Biochemist: The target is a TilS substrate-binding domain protein from Pseudomonadota, and the binder is an antibody Fv with a heavy chain (HC) and a light chain (LC), each numbered straight along its sequence.
Target sequence: MALGLPPRIDGLQALSRPRQANALRHWLRQVHGTSASKAQLDELLDQLADCTTRGHHLHLKIGRGFVRRQGDTLEWHAA
Starting binder, HC then LC: VH: EVQLVESGGGLVQPGGSLRLSCAASGFTFSFYLMHWVRQAPGKGLEWVASIDPDDGDTYYADSVKGRFTISADTSKNTAYLQMNSLRAEDTAVYYCAREDFLLGGALDYWGQGTLVTVSS VL: DIQMTQSPSSLSASVGDRVTITCRASQSIYFALAWYQQKPGKAPKLLIYSASTLQSGVPSRFSGSRSGTDFTLTISSLQPEDFATYYCQQHFDLTATFGQGTKVEIK

The predicted pose of the binder on its target:
């Protein structure tokens, strides 16, 4: 139910889009020391909205690395 | 060790102005949203405004929009609430509170408040 | 605009009683609801966030639950230190909204 670290997809999806953006920006900055461009963040939010089933994969360039779906959570990995 | 200390409250006449400060310590200031929440005597809590000190984004309750301005100075770890065109209904204890993104928007630490009295 | 309707406005109970406070959202907020405790002359204290997640250091007699847009705070066995006013707050969007509060008085 809580976001947690790494952040849960269903926790993020249960928030308004502006709050999702805020949470993701802070997660990337605080935990991984990276920042997304506005375009990267908008694409991440769009793809997060599409993660409605286990079959949806998410793999996006974000900052100096990549965000991936790992089961029920998002992970970020440096390039 | 997280501490939030409000200051700047006092007595002011209707139509007047006042600036509140919230000095933060014990955490990295730009990582958290800062909020002002007020409580009129004998009444409940009312959210007033918030700021993300990282990018400067601000949000206001309709009741204060156009009259109050929230700001932050990351070099001083301080949030501010500039209150203009004050009215009697603005009389309240003003709290600052911190929001952690891990809590999805809940307010985990609060200051002890500063009293603003708007009276002729 | 999300309105939070809290009930009852006050209640009286004895030590050891099970106390239930409810909060209803005017629209879906999923599980983005927090509960706060405020004692006289003190700042509010976060008890529960995300409807049912207990904040660190909060006694396990406090619990929260959700059914649709209806949210419940339960104190399983009321203690003398639980005399306070309780507030719900939606944290679904950035314009946070509080319920009007429930004053719990100990008989």
């Amino acid at each position: 139910m809580a976001l947690g670290l790494p952040p849960r997809i269903d926790g993020l999806q249960a928030l308004s889009r502006p709050r999702q953006a805020n949470a993701l920006r802070h997660w990337l900055r605080q935990v991984h020391g990276t920042s997304a461009s506005k375009a990267q963040l908008d694409e991440l939010l769009d793809q997060l909205a599409d993660c409605t089933t286990r079959g949806h994969h998410l793999h996006l360039k974000i900052g100096r690395g990549f965000v991936r779906r790992q089961g029920d959570t998002l992970e970020w990995h440096a390039a | 060790e997280v501490q939030l200390v409000e200051s700047g409250g006092g007595l002011v006449q209707p139509g007047g102005s006042l600036r509140l400060s919230c000095a933060a310590s014990g955490f990295t200031f730009s990582f958290y949203l800062m909020h002002w929440v007020r409580q009129a005597p004998g009444k409940g809590l009312e959210w007033v405004a918030s700021i993300d000190p990282d990018d400067g984004d601000t949000y206001y309750a309709d009741s204060v929009k156009g009259r109050f301005t929230i700001s932050a100075d990351t070099s001083k770890n301080t949030a501010y609430l500039q209150m203009n065109s004050l009215r009697a209904e603005d009389t309240a204890v003003y709290y600052c509170a911190r929001e952690d993104f891990l809590l999805g928007g809940a307010l985990d630490y609060w200051g002890q408040g500063t009293l603003v009295t708007v009276s002729s | 605009d999300i309105q939070m309707t809290q009930s009852p406005s006050s209640l009286s109970a004895s030590v050891g009683d099970r106390v239930t406070i409810t909060c209803r959202a005017s629209q879906s907020i999923y599980f983005a609801l927090a509960w706060y405790q405020q004692k006289p002359g003190k700042a509010p204290k976060l008890l529960i966030y995300s409807a049912s997640t207990l904040q660190s250091g909060v006694p396990s007699r406090f619990s929260g639950s959700r059914s649709g847009t209806d949210f419940t705070l339960t104190i399983s066995s009321l203690q003398p230190e639980d005399f306070a006013t309780y507030y719900c707050q939606q944290h679904f969007d950035l314009t946070a909204t509080f319920g009007q509060g429930t004053k719990v008085e100990i008989k």
Where does the binder sit?

Structural biologist: On the target's greasy N-terminal tail, M1 to L5, and on nearby helices rich in arginine. HC F101 packs among the target's L5, A23, H26, W27 and Q30. Acidic HC residues face its arginines: D52 and D55 meet R25, D54 meets R29, and E99 meets R19. LC F31 and F92 cover A14 and its surroundings. All of this, structures and binding effects alike, comes from computation; nothing here has been measured.

Biochemist: True or false: HC L102M, HC G105D and LC D93Q together would boost the binder's predicted affinity for the target.

Structural biologist: False; predicted affinity goes down, by a large margin. In the parent sequence, HC L102 packs on the target's G4 and L5, HC G105 lies near R19, and the backbone of LC D93 hydrogen-bonds to R19. The model finds no reliable placement for the new side chains, so the contacts don't explain the drop. An added acid near R19 looks sensible on charge alone, yet it doesn't rescue this combination. The parent sequence stays.

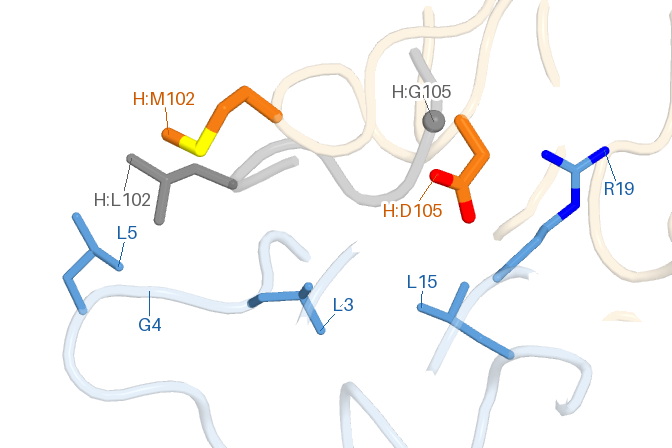
Close-up of HC L102M and HC G105D, old side chains gray, new ones orange, with target residues L3, G4, L5, L15 and R19 in blue. Throughout, dashed lines are the polar contacts of just the one model drawn; the description keeps to bonds found in a majority of the models.

Biochemist: Is predicted binding to the target preserved, improved, or reduced following HC G104H with LC L94D?

Structural biologist: Reduced, and heavily. HC G104 only grazes the target's L15 and R19, while LC L94 packs on P18 and R19. The modelled pose is again too uncertain to show what replaces those contacts. One inference is that aspartate gives up the nonpolar surface leucine offers P18, though the histidine could equally be at fault. The parent sequence is unchanged.

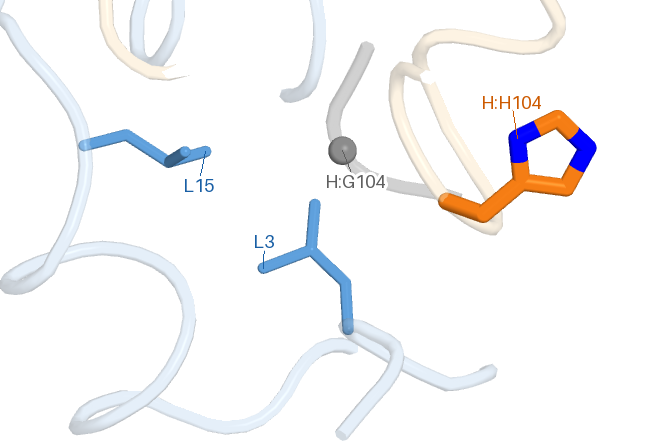
Close-up of HC G104H with target residues L3 and L15.

Biochemist: Is predicted binding worse or better with LC F31Y and LC D93K?

Structural biologist: Worse, plainly so. LC F31 packs on the target's M1 and A14, and LC D93 uses its backbone to hydrogen-bond to R19. Where the tyrosine and lysine settle can't be read with confidence. Lysine does bring a positive charge towards R19, so repulsion may contribute. We keep the parent sequence.

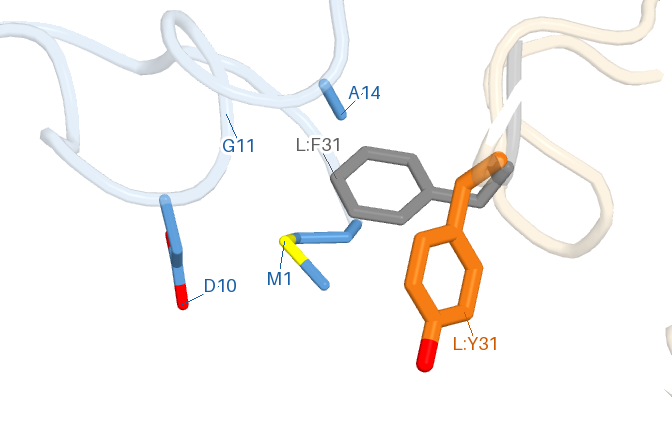
Close-up of LC F31Y with target residues M1, D10, G11 and A14.

Biochemist: Which direction does predicted binding move with HC G104L and LC F92Y?

Structural biologist: Upward, clearly. HC L104 now packs on the target's L3 and L15, where glycine had no side chain to offer; nonpolar surface meeting nonpolar surface probably helps. LC Y92 keeps every contact F92 had: packing on A14, L15 and S16, and backbone hydrogen bonds to S16. Nearby, HC F101 also reaches L3, and HC L102 trades its packing on G4 for backbone pairing with L3. The two substitutions came together, so neither earns sole credit. This design becomes the parent sequence.

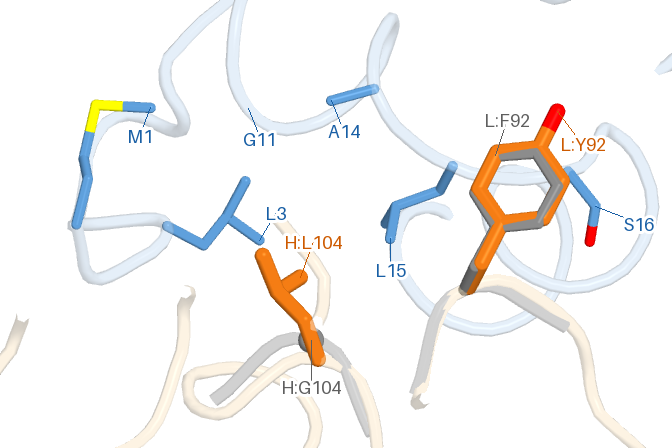
Close-up of LC F92Y and HC G104L with target residues M1, L3, G11, A14, L15 and S16.

Biochemist: After HC F101Y and HC L102E, is predicted binding to the target going down?

Structural biologist: Yes, it goes down. HC Y101 still packs on the target's L3, A23, H26, W27 and Q30, just as phenylalanine did. HC E102 keeps the backbone pairing with L3 but loses the packing on L5. A charged side chain is a poor match for that leucine, which may explain the loss. The parent sequence stands.

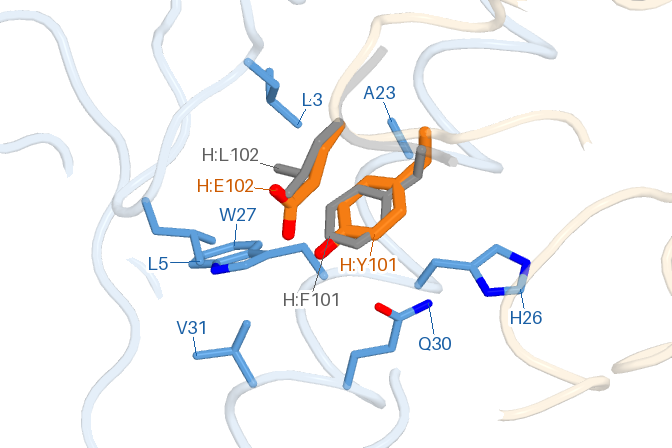
Close-up of HC F101Y and HC L102E with target residues L3, L5, A23, H26, W27, Q30 and V31.

Biochemist: True or false: HC F31P plus HC G105E would boost predicted affinity.

Structural biologist: False; it falls steeply in the predictions. HC F31 packs on the target's Q30 and hydrogen-bonds to it through its backbone, and HC G105 sits close to R19. The altered interface isn't resolved well enough to list new contacts. Proline is a rigid residue, so it may disturb the loop that F31 belongs to. The parent sequence carries on.

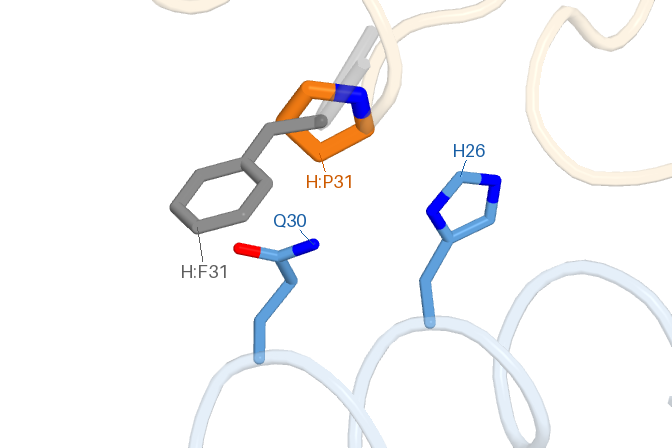
Close-up of HC F31P with target residues H26 and Q30.

Biochemist: Is predicted binding preserved, improved, or reduced following LC S50L and LC Y92F?

Structural biologist: Reduced, by a wide margin. The side chain of LC S50 hydrogen-bonds to the backbone of the target's M1. Leucine packs on M1 and A2 instead, but can't make that bond, a likely cost. LC F92 retains all of Y92's listed contacts. Elsewhere, HC L102 loses its backbone pairing with L3, and LC Y49 comes off A2. The parent sequence remains.

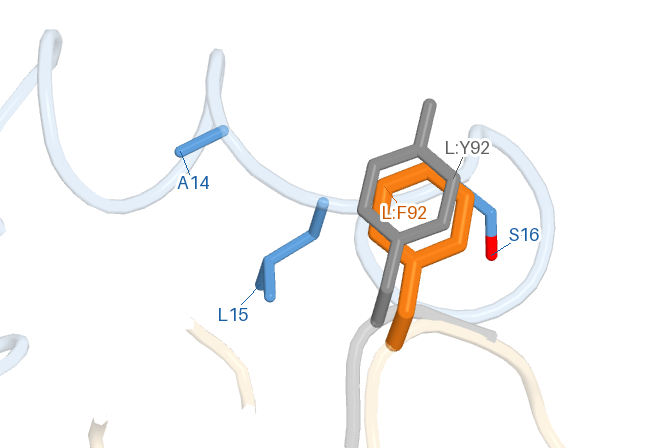
Close-up of LC Y92F with target residues A14, L15 and S16.

Biochemist: Is predicted binding worse or better with HC D54E and LC Y92Q?

Structural biologist: Worse. HC E54 keeps the salt bridge to the target's R29 and adds packing on R25, so its contacts look healthy. LC Q92 keeps the backbone bonds to S16 and gains a side-chain bond to the backbone of A14, but it packs only on L15, no longer on A14 or S16. The missing aromatic surface is a plausible reason. The parent sequence holds.

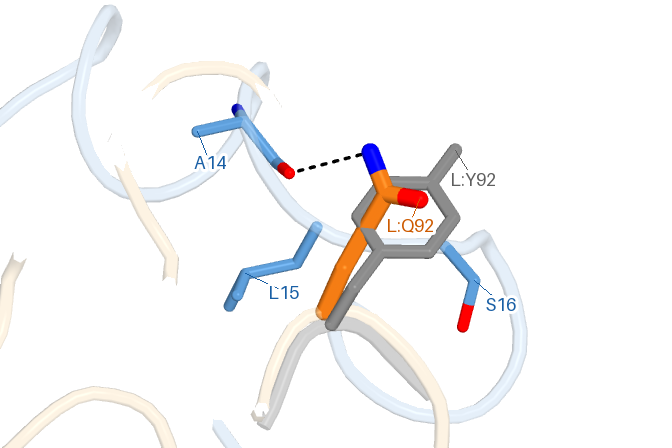
Close-up of LC Y92Q with target residues A14, L15 and S16.

Biochemist: Which direction does predicted binding move with HC L33N and LC Q55Y?

Structural biologist: Upward. HC L33 had only slight contact with the target's N22 and H26; N33 hydrogen-bonds to both. A polar side chain seems better suited to those polar neighbours. LC position 55 has no steady contact before or after, so its part is unclear. HC D54 does lose its packing on R29. This design is the new parent sequence.

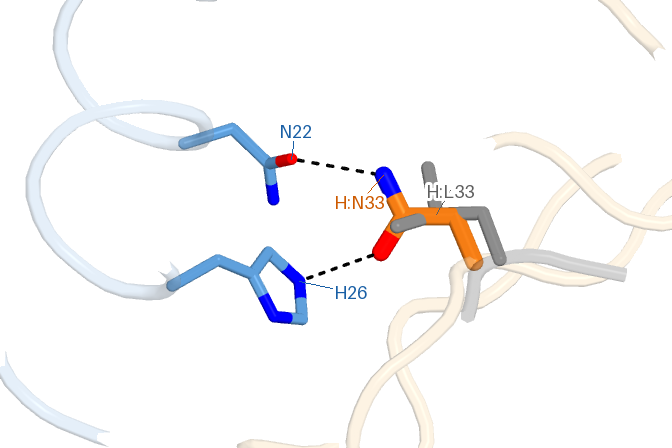
Close-up of HC L33N with target residues N22 and H26.

Biochemist: After HC F31V and HC E99Q, is predicted binding going down?

Structural biologist: Yes, a long way down. HC E99 forms a salt bridge with the target's R19; neutral Q99 hydrogen-bonds to R19 and N22 instead. Losing that charge pairing may well matter. HC V31 still packs on Q30 and keeps its backbone bond to H26, but drops the one to Q30. HC L102 also loses its pairing with L3, and LC D93 its bond to S16, while LC S50 gains backbone pairing with M1. The parent sequence is kept.

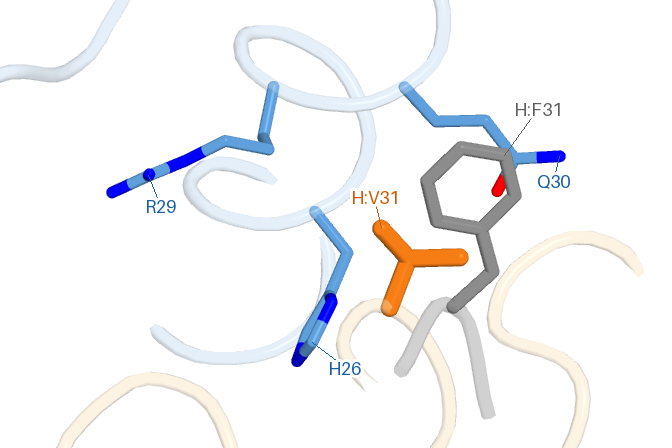
Close-up of HC F31V with target residues H26, R29 and Q30.

Biochemist: True or false: HC F101Y, LC Y30Q and LC D93P would together boost predicted affinity.

Structural biologist: False; predicted affinity drops sharply. HC Y101 again reproduces the packing of F101, and LC Q30 still packs on the target's A14. LC P93 keeps the backbone bond to R19 but loses the aspartate side chain's bond to S16, which proline can't replace; that is a reasonable suspect. HC L102 also loses its pairing with L3, LC Y49 its packing on A2, and LC Y92 its packing on A14. The parent sequence stays in place.

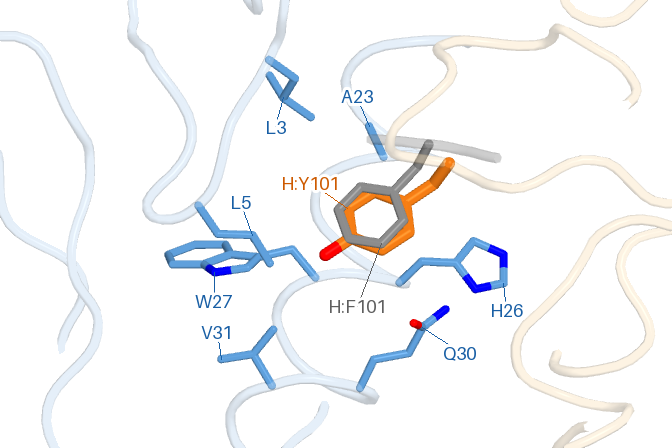
Close-up of HC F101Y with target residues L3, L5, A23, H26, W27, Q30 and V31.

Biochemist: Is predicted binding preserved, improved, or reduced following HC D55V and HC D57W?

Structural biologist: Reduced. HC D55 makes a salt bridge with the target's R25, and D57 lies close by. Both replacements pack on R25, and HC F101 gains packing on L5. Even so, two negative charges near an arginine are gone at once, which probably outweighs the added packing. We return to the parent sequence.

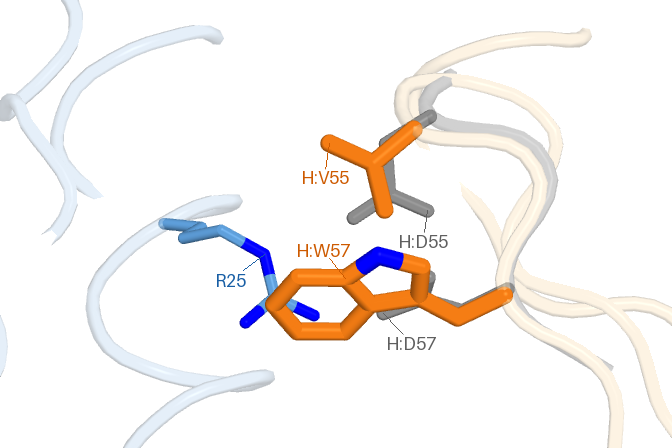
Close-up of HC D55V and HC D57W with target residue R25.

Biochemist: Is predicted binding worse or better with HC S30Q and HC F31S?

Structural biologist: Worse. HC Q30 touches the target's H26 as lightly as serine did. HC S31 still packs on Q30 and keeps its backbone bond to H26, but loses the backbone bond to Q30. Serine also offers far less surface than phenylalanine, a likely weakness. The parent sequence is retained.

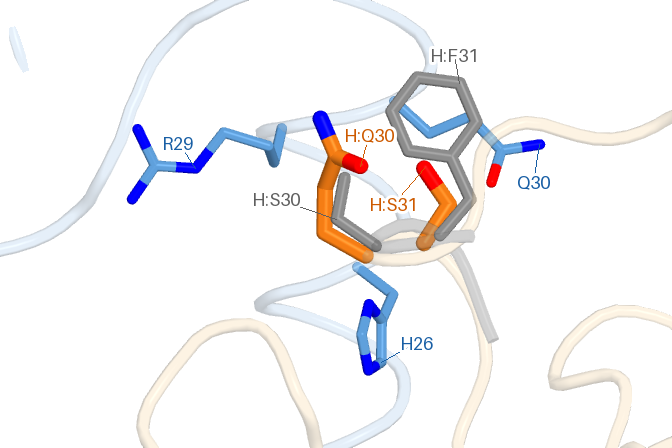
Close-up of HC F31S and HC S30Q with target residues H26, R29 and Q30.

Biochemist: Which direction does predicted binding move with HC F31N and LC T53M?

Structural biologist: Downward. HC N31 keeps the backbone bonds to the target's H26 and Q30 and the packing on Q30. LC M53 packs on M1 but gives up T53's side-chain bond to the M1 backbone, a possible cause. HC L102 loses its pairing with L3 too. The parent sequence is still the one to build on.

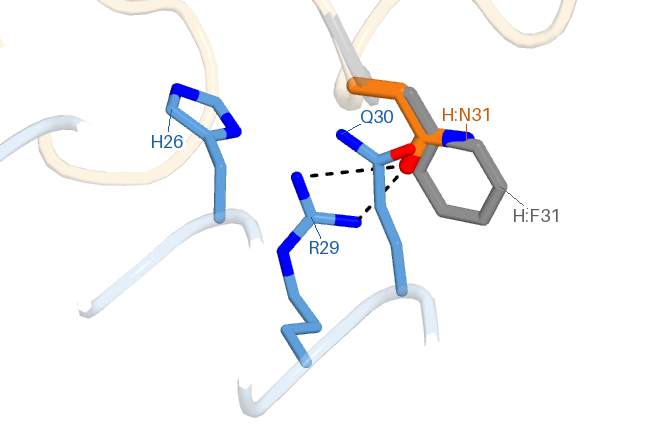
Close-up of HC F31N with target residues H26, R29 and Q30.

Biochemist: After HC S30T, HC D55W and LC Y30N, is predicted binding going down?

Structural biologist: No, it goes up instead. HC W55 exchanges the salt bridge with the target's R25 for packing on it. A broad aromatic side chain can suit an arginine, and here, unlike in the valine design, D57 is still present to supply negative charge. HC T30 touches H26 only lightly, and LC N30 still packs on A14. The three changes aren't separated, so the credit is shared. This design is carried forward.

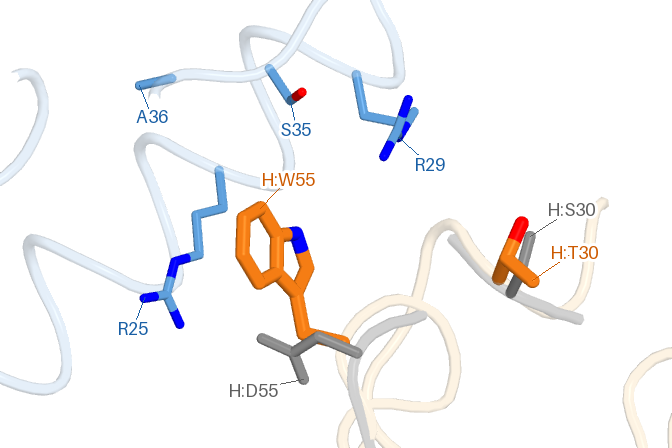
Close-up of HC D55W and HC S30T with target residues R25, R29, S35 and A36.

Biochemist: So which design finishes best?

Structural biologist: That last one, with a large predicted gain over the start. In its model, HC D57 forms the salt bridge with the target's R25, beneath no claim of measured binding.
Final binder, HC then LC: VH: EVQLVESGGGLVQPGGSLRLSCAASGFTFTFYNMHWVRQAPGKGLEWVASIDPDWGDTYYADSVKGRFTISADTSKNTAYLQMNSLRAEDTAVYYCAREDFLLLGALDYWGQGTLVTVSS VL: DIQMTQSPSSLSASVGDRVTITCRASQSINFALAWYQQKPGKAPKLLIYSASTLYSGVPSRFSGSRSGTDFTLTISSLQPEDFATYYCQQHYDLTATFGQGTKVEIK

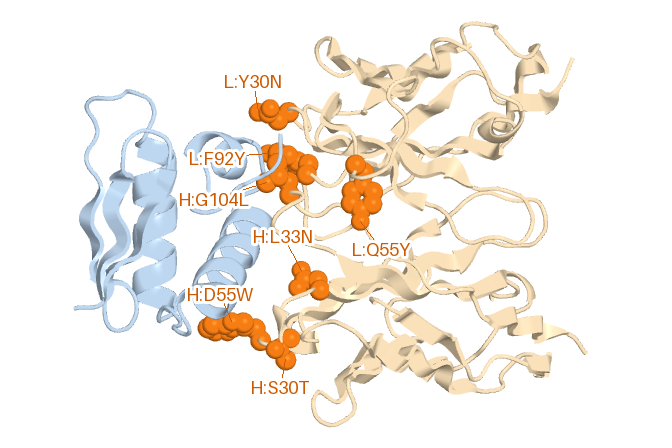
The whole final complex, target pale blue and binder pale orange, with side chains that differ from the start as orange spheres.

Biochemist: What does this target want from a binder?

Structural biologist: The predictions favor nonpolar side chains against its tail: leucine at HC 102 and 104, and phenylalanine at HC 101 and LC 31. Tyrosine at HC 101 appears only in weaker designs, though its contacts look the same. They favor acids facing the arginines: E99 for R19, D54 for R29, and D57 for R25 beneath W55. Asparagine at HC 33 suits N22 and H26. On the light chain, S50 and T53 hold the M1 backbone, Y92 covers A14 to S16, D93 bonds to S16, and L94 packs on P18.

Avoid replacing HC F31: proline, valine, serine and asparagine all sit in weaker designs. Avoid acids at HC 105, despite R19 nearby, and lysine or proline at LC 93. Most substitutions were tried in company, so these are leanings, not proofs.